# Case study: a minibinder against a SleB domain-containing protein

The target was the cell wall hydrolase SleB domain-containing protein from Rhodospirillales: MTNAGQISQEVDTVARTIWGEARGEGERGMHAVANVIMNRARVGGWWGNSPVEVCLKPAQFSAWNRNDPNFDLARKVTTQDPQFRLALQIAGRAIAGTLDDITGGATHYFNPNVVLPSWASALTRLTDIGNHRFYV

The starting minibinder, of 89 residues, was: SRLLTYEQALAEIQKAFTPIMFKAMREGKVDFEALERLYDRLLELLKDFTEEELERAENYLSQAYKNTPAGPQMIETFRRAAEEVRRRQ

Predicted complex (target, then binder):
């Protein structure tokens, strides 16, 4: 059943998004970003109404921002990259509805070593995964 | 003559961002009239910023808000206000 030539646009887009956003954080980091993407898609509204729409929303994820170094990297990466293979597996599970939500329902996150946004006090802190702190 | 430190002004900017962010989250769309009022507020808050402070604030706000509801629009509003402040100096 599984066939590499059968990777959907949805799986490919989510994989490139989480790879660009979190490959340096490894499998758990990419898993958590995939959870956020899927949670945003379920909420809808400003975020977008599908995983692809969420990923491609202007300025949201580095893989799709033309001025970000990850723009070109995410377009060029192939299955020779082990982190991208993990990203594809994670994205596949996310789209299939079989990816556990390790964030507890998060729609927002940030790296507290870089910023401490004031909006965090108005949301619920859920968990820390890797270098990121997750909120709903 | 300078009423607020950089840190105090940055806190006030974030207080001005917050209701716009949450309104966009609730309503699924950006309140552009609120962005016009934000622009005017930013001109007041940024008037005494040095060039270094304008760049520092833009980088901080971009990192903190780019991935939030209405975030890109608020950051663009910040950039426009910062450019006007530069022009007045």
């Amino acid at each position: 059943m599984t066939n590499a030539g059968q990777i959907s646009q949805e799986v490919d887009t989510v994989a490139r998004t989480i790879w660009g956003e979190a490959r340096g954080e490894g499998e758990r980091g990419m898993h958590a970003v995939a959870n956020v993407i899927m949670n945003r898609a379920r909420v809808g509204g400003w975020w977008g109404n599908s995983p692809v729409e969420v990923c491609l929303k202007p300025a949201q994820f580095s893989a799709w921002n033309r001025n970000d170094p990850n723009f070109d990297l995410a377009r060029k990466v192939t299955t020779q990259d082990p982190q991208f293979r993990l990203a594809l597996q994670i994205a596949g599970r996310a789209i299939a509805g079989t990816l556990d939500d390790i964030t507890g329902g998060a729609t927002h996150y940030f790296n507290p070593n870089v910023v401490l946004p004031s909006w965090a006090s108005a949301l619920t802190r859920l968990t820390d995964i890797g270098n990121h702190r997750f909120y709903v | 003559s300078r009423l607020l430190t950089y840190e105090q002004a940055l806190a006030e900017i974030q207080k001005a961002f917050t209701p716009i962010m949450f309104k966009a989250m609730r309503e699924g769309k950006v309140d552009f009239e609120a962005l016009e009022r934000l622009y005017d507020r930013l001109l007041e808050l940024l008037k005494d910023f040095t060039e270094e402070e304008l760049e520092r604030a833009e980088n901080y706000l971009s990192q903190a808000y780019k991935n939030t509801p209405a975030g890109p629009q608020m950051i663009e509003t910040f950039r426009r206000a910062a450019e006007e402040v530069r022009r007045r100096q």

All structures and binding outcomes described here were computed by a prediction model; none was measured.

1. The first mutant carried p.Tyr60Phe in helix 3 and p.Ala70Met in the loop before helix 4. It ranked far lower than the starting design, which stayed the parent sequence. The binder's Tyr60 had rested against the target's Val115 and hydrogen-bonded to the backbone of Leu116; Phe60 kept only the first contact. Met70 gained contact with the target's Trp46, which Ala70 had hardly reached. The lost hydroxyl probably mattered, though the edits were not separated.

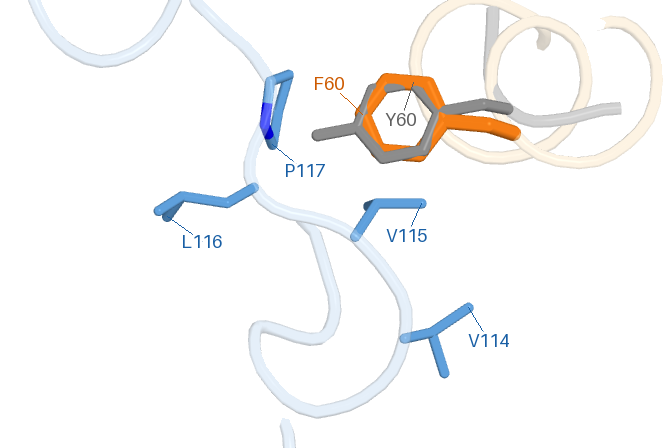
The p.Tyr60Phe edit beside the target's Val114, Val115, Leu116 and Pro117, with the old side chain gray, the new one orange and the target blue. Dashes in these pictures mark polar contacts in a single prediction; the text counts only contacts that most of the models share.

2. The next mutant combined p.Gln63Met in helix 3 with p.Thr68Ala in the following loop. The pair was predicted to diminish binding greatly, and the parent sequence was kept. In the parent, Gln63 touched the target's Val114, while Thr68 lay against His108 and Trp119. The model could not place the mutant reliably, so its new contacts cannot be read. Alanine's smaller side chain may have filled less of the space beside those two rings.

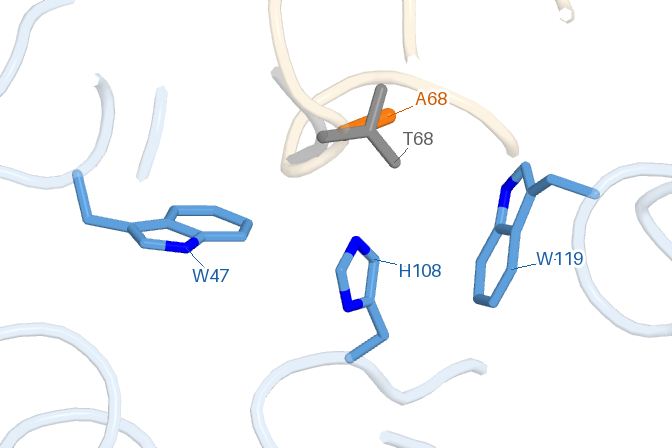
The p.Thr68Ala edit, laid onto the earlier design's pose, near the target's Trp47, His108 and Trp119.

3. Two helix 1 edits came next, p.Glu12Ala and p.Thr18Asp. This mutant was predicted to bind far more tightly and became the parent sequence. Residue 12 had no steady target contact before or after. Thr18 had only grazed the target's Ser118, whereas Asp18 hydrogen-bonded to Ser118 and to the backbone of Trp119 and lay against both residues. Gln14 lost its hydrogen bond to the Ser118 side chain. A carboxylate, a strong hydrogen-bonding group, plausibly suited this polar spot, but no mutant tested it alone.

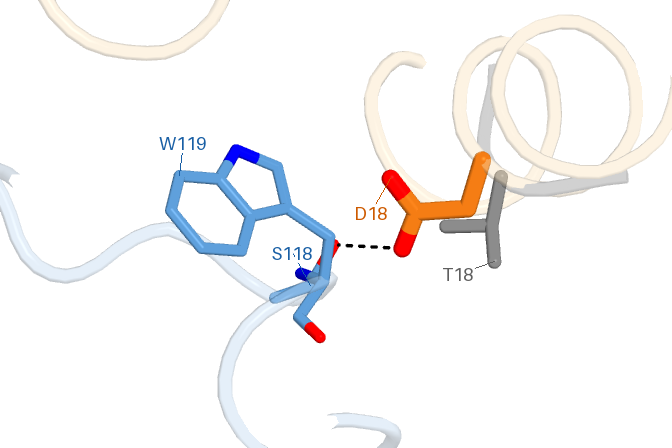
The p.Thr18Asp edit facing the target's Ser118 and Trp119.

4. This mutant joined p.Phe22Pro in helix 1 to p.Pro72Ala in helix 4. It ranked lower, and the parent sequence stood. Phe22 had covered the target's Trp119, Ala122 and Leu123; Pro22 held none of them steadily. Ala72 lost Pro72's contact with Trp46 and kept only a faint one with Ala59. Asp18 also lost its contacts with Trp119. New hydrogen bonds from Asn67 to Tyr109, and from the backbone of Thr68 to Gln60, did not compensate. The likeliest cause was lost hydrophobic surface, at one or both positions.

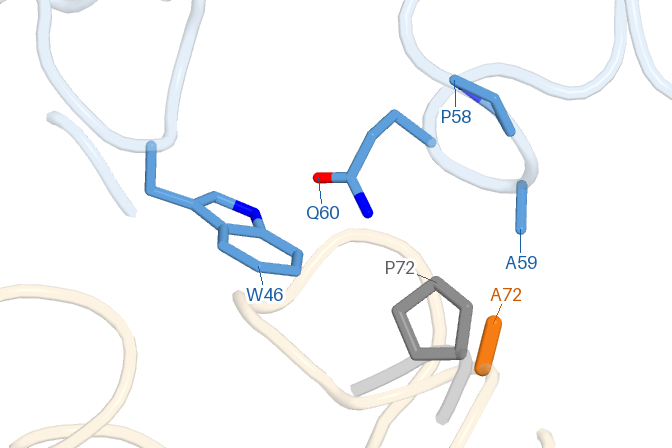
The p.Pro72Ala edit near the target's Trp46, Pro58, Ala59 and Gln60.

5. The edits p.Ala64Gly, in helix 3, and p.Ala70Ile, in the loop, were tried together. The modelled interaction became much weaker, so the parent sequence was retained. Ala64 had touched the target's Val115 and Pro117 while its backbone hydrogen-bonded to Trp119; Gly64 kept only the hydrogen bond. Ile70 made no steady contact. Lys66 gained a salt bridge with the target's Glu21, but Asn67 lost its hydrogen bond to the backbone of Gln60. Removing the methyl group may have cost useful nonpolar contact.

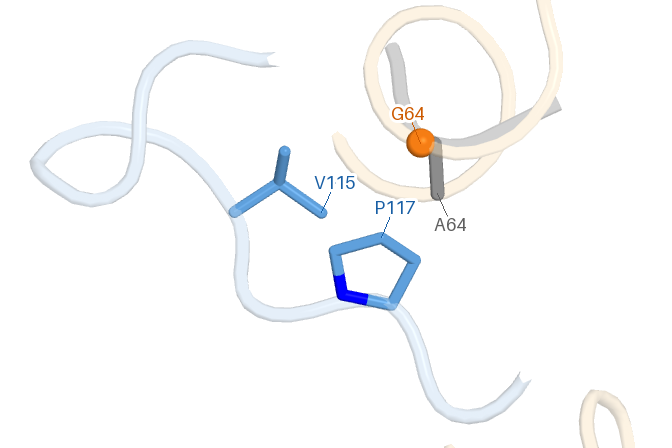
The p.Ala64Gly edit beside the target's Val115 and Pro117.

6. Here p.Met25Thr, near the end of helix 1, accompanied p.Gln73Leu in helix 4. The pair was predicted to be tolerated, ranking about level with the parent sequence, which was not replaced. Met25 had touched the target's His108, and Thr25 did not. Gln73 had only brushed Trp46, and Leu73 lost even that. The Met25 contact may therefore contribute little, unless the two edits offset each other.

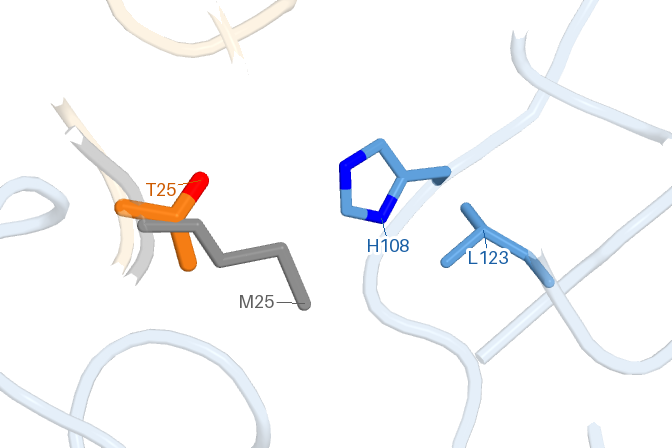
The p.Met25Thr edit near the target's His108 and Leu123.

7. In this mutant p.Ala34Gly, in helix 2, was paired with p.Gln63Thr in helix 3. It ranked higher and became the new parent sequence. Residue 34 touched nothing on the target in either version. At position 63, the contact moved from the target's Val114 to its neighbor Val115. A compact side chain with a methyl group may fit beside these valines better than a longer amide, but the contacts alone hardly explain the gain, and the edits were not separated.

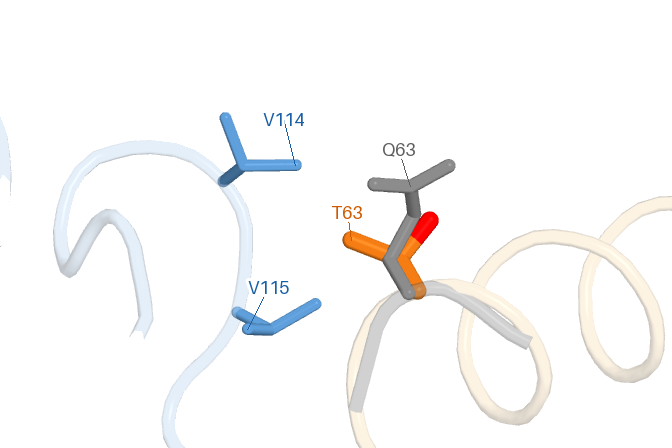
The p.Gln63Thr edit beside the target's Val114 and Val115.

8. Two aromatic edits followed: p.Tyr60Trp in helix 3 and p.Pro69Phe in the loop. Together they were predicted to be strongly damaging, and the parent sequence remained. Trp60 touched the target's Val115 and Leu116 but lost the hydrogen bond to the Leu116 backbone. Phe69 still met Trp46 and Trp47, as Pro69 had. Elsewhere, Asn67 lost a hydrogen bond to Arg40. As with phenylalanine at position 60, added or retained nonpolar contact seemingly failed to replace the tyrosine's hydrogen bond.

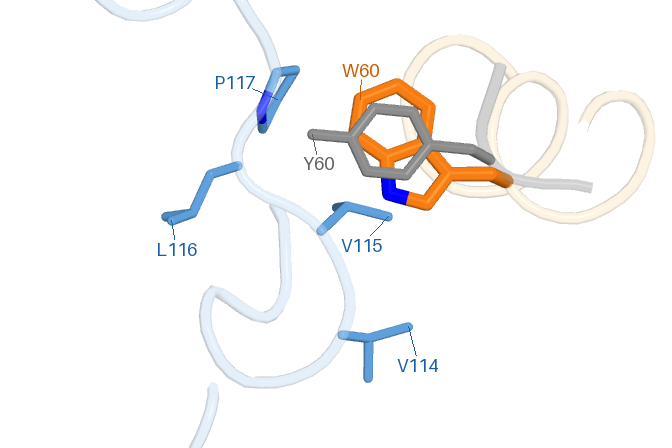
The p.Tyr60Trp edit among the target's Val114, Val115, Leu116 and Pro117.

9. The next mutant held p.Gln14Phe in helix 1 and p.Asn67Tyr in the loop after helix 3. It ranked far lower, leaving the parent sequence in place. Gln14 had hydrogen-bonded to the backbone of the target's Ser118. Asn67 had done so to Arg40 and to the backbone of Gln60, with its own backbone also bonded to Arg40. The mutant's placement was too uncertain to show what replaced these. Both edits put a bulky ring where a smaller amide had been, which may have been hard to accommodate.

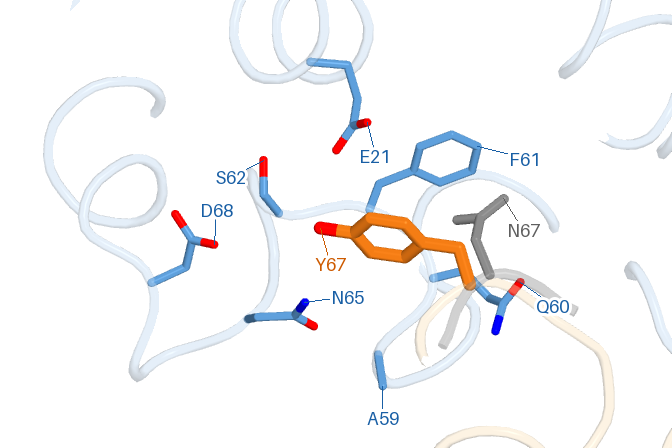
The p.Asn67Tyr edit near the target's Glu21, Ala59, Gln60, Phe61, Ser62, Asn65 and Asp68.

10. Here p.Phe22Asn in helix 1 was combined with p.Tyr65Met in helix 3. The mutant was predicted to bind much more weakly, and the parent sequence was kept. Asn22 lost all of Phe22's steady contacts with the target's Trp119, Ala122 and Leu123. Met65 still touched Trp119 but could not keep Tyr65's hydrogen bond to Ser118. Asp18 lost contacts nearby too. A polar amide was probably a poor substitute for a ring on this nonpolar patch.

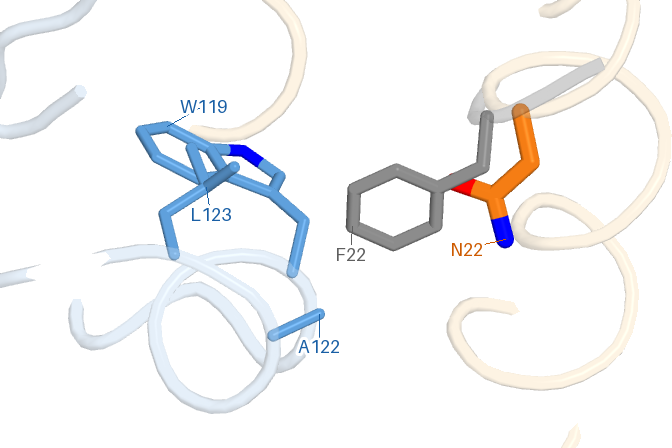
The p.Phe22Asn edit near the target's Trp119, Ala122 and Leu123.

11. This mutant paired p.Gln14Glu in helix 1 with p.Gln73Pro in helix 4. Binding was predicted to fall greatly, so the parent sequence stayed. Yet Glu14 kept the hydrogen bond to the backbone of the target's Ser118 and added one to its side chain. Losses lay elsewhere: Met25 and Thr68 left His108, and Pro72 left Trp46. Proline can disrupt a helix, which may have contributed, but the contacts do not settle which edit did the harm.

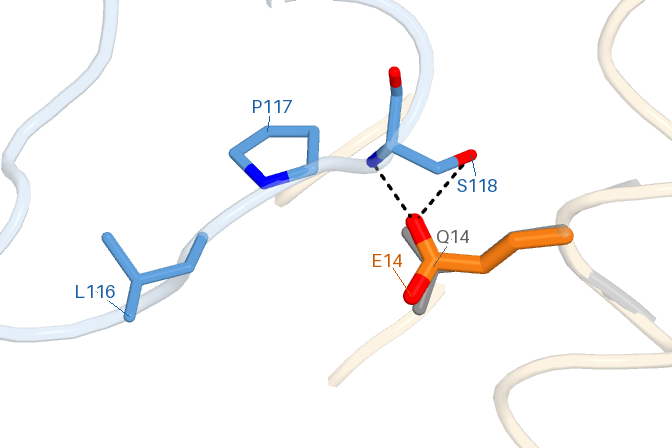
The p.Gln14Glu edit beside the target's Leu116, Pro117 and Ser118.

12. The edit p.Tyr60Phe returned, now with p.Thr63Lys, both in helix 3. The mutant ranked far lower than the parent sequence, which was retained. Phe60 again touched the target's Val115 without the hydrogen bond to the Leu116 backbone. Lys63 reached both Val114 and Val115, yet Ala64 lost its contact with Val115. The missing hydroxyl is again a plausible cause, though lysine may have shared in the loss.

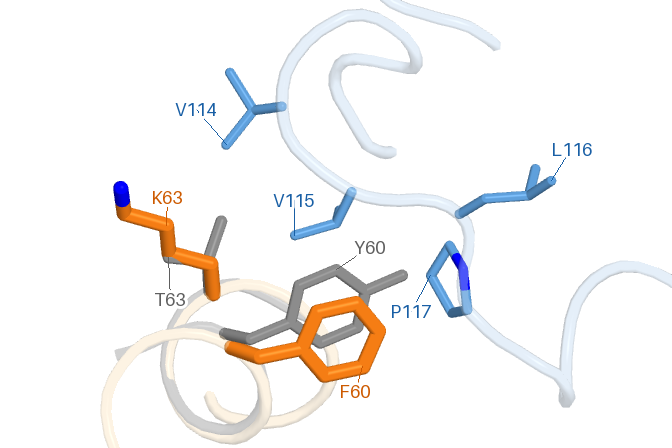
The p.Tyr60Phe and p.Thr63Lys edits beside the target's Val114, Val115, Leu116 and Pro117.

13. Two helix 1 edits were made, p.Gln14Ser and p.Phe22Met. The modelled interaction grew much weaker, and the parent sequence was unchanged. Ser14 lost the hydrogen bond to the backbone of the target's Ser118 and only grazed that residue. Met22 still met Ala122 and Leu123 but no longer Trp119. Serine's shorter side chain probably reached less well; the share owed to methionine is unknown.

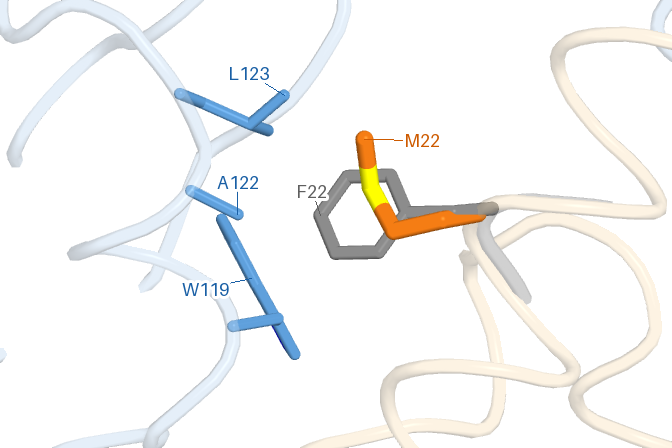
The p.Phe22Met edit near the target's Trp119, Ala122 and Leu123.

14. In this mutant p.Thr63Lys, in helix 3, came with p.Asn67Glu in the loop. It was predicted to bind more weakly, so the parent sequence was kept. Lys63 touched the target's Val114 instead of Val115. Glu67 lay against Gln60 but lost Asn67's hydrogen bonds to Arg40 and to the Gln60 backbone, and sat close to Glu21. Repulsion between these like charges may have added to the cost.

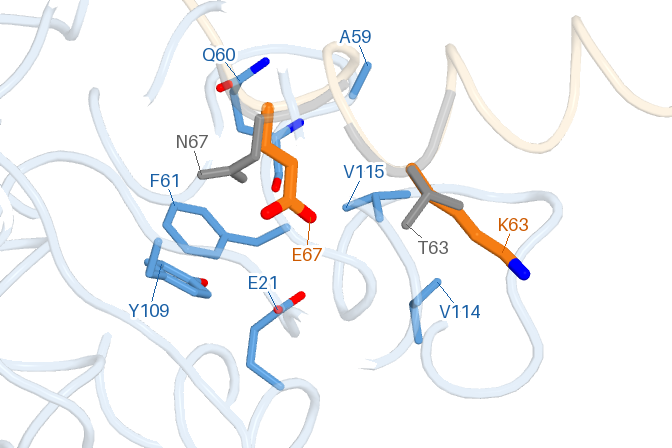
The p.Asn67Glu and p.Thr63Lys edits near the target's Glu21, Ala59, Gln60, Phe61, Tyr109, Val114 and Val115.

15. The edits p.Ala64Lys in helix 3 and p.Ala70Ser in the loop were combined. The mutant ranked far lower, and the parent sequence was carried on. Ala64 had sat against the target's Val115 and Pro117, its backbone bonded to Trp119. No dependable placement emerged for the mutant, so the fate of these contacts is unclear. A long, charged side chain was probably too large for the space alanine had occupied.

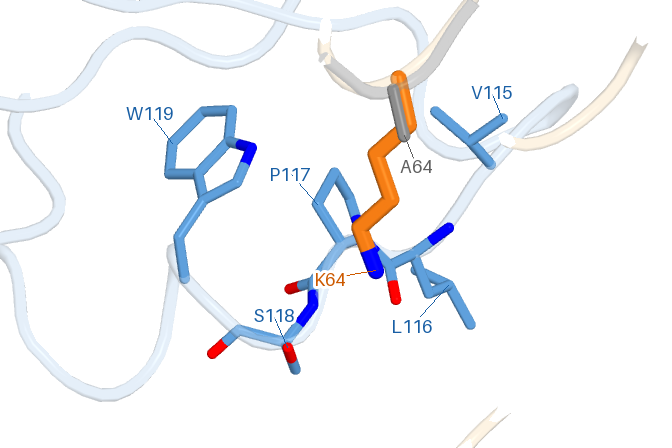
The p.Ala64Lys edit, laid onto the earlier design's pose, near the target's Val115, Leu116, Pro117, Ser118 and Trp119.

16. Next came p.Met21Asp in helix 1 and p.Gly28Ser in the loop after it. Together they were predicted to be highly damaging, and the parent sequence was not replaced. Met21 had covered part of the target's Trp119; Asp21 made no steady contact. Residue 28 only skimmed Gly45 and Trp46 in both versions. Hydrogen bonds from Lys66 to Gln60 and from Asn67 to Arg40 were also lost. A charged group was likely ill suited to Trp119's nonpolar surface.

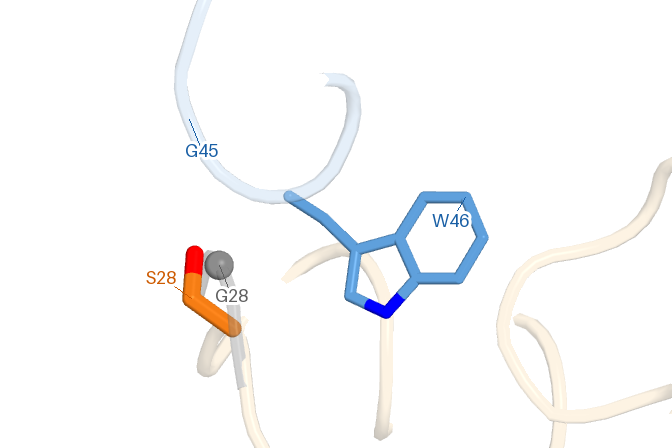
The p.Gly28Ser edit near the target's Gly45 and Trp46.

17. The mutant with p.Asp18Ile in helix 1 and p.Val30Ile in the loop ranked far lower, and the parent sequence held. Asp18 had hydrogen-bonded to the target's Ser118 and to the backbone of Trp119. In the mutant the binder settled in a different pose, with Ile18 against Glu53 and Leu56 and Ile30 without steady contact. Isoleucine cannot make the aspartate's side-chain hydrogen bonds, which may have helped to destabilize the original pose.

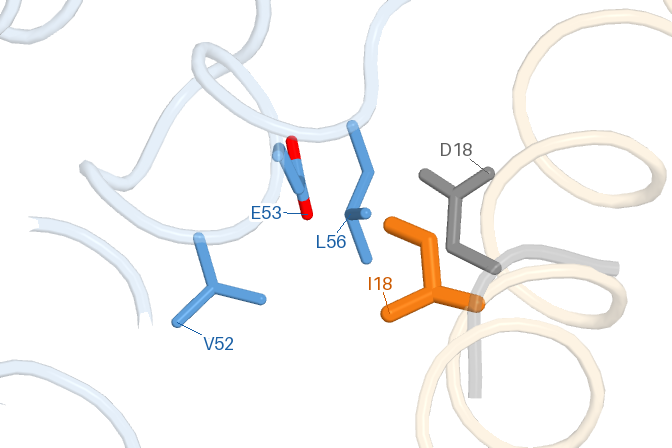
The p.Asp18Ile edit near the target's Val52, Glu53 and Leu56, with the old binder laid onto the new pose.

The overall best was the mutant from the seventh trial, carrying p.Glu12Ala, p.Thr18Asp, p.Ala34Gly and p.Gln63Thr. It was predicted to bind far more tightly than the starting design: SRLLTYEQALAAIQKAFDPIMFKAMREGKVDFEGLERLYDRLLELLKDFTEEELERAENYLSTAYKNTPAGPQMIETFRRAAEEVRRRQ

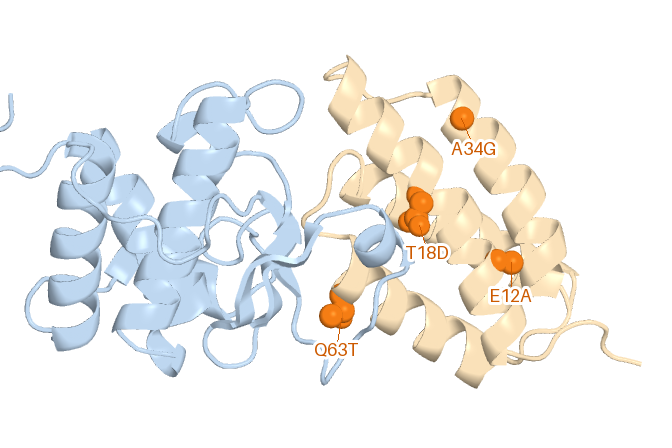
The whole final complex, with the target pale blue, the binder pale orange and the side chains that differ from the start shown as orange spheres.

What this target wants, as far as the predictions show, is a nonpolar face bordered by precise hydrogen bonds. In helix 1, they favor Phe22 and Met21 against the target's Trp119, with Phe22 also covering Ala122 and Leu123. Beside them, Gln14 and Asp18 supply hydrogen bonds around Ser118. In helix 3, they favor a tyrosine at position 60, small threonine at 63 and alanine at 64. In the loop, Asn67 bonds to Arg40 and Gln60.

The edits to avoid are those that strip the hydroxyl from Tyr60, put charge or polarity at positions 21 and 22, enlarge or shrink Ala64, or replace Asn67 with a large ring or an acid near Glu21. Lysine at 63 also appeared only in weaker mutants. Since every trial changed two residues, these remain leanings, not proofs; the case is firmest at position 60, where three mutants lost the same hydrogen bond and all ranked far lower.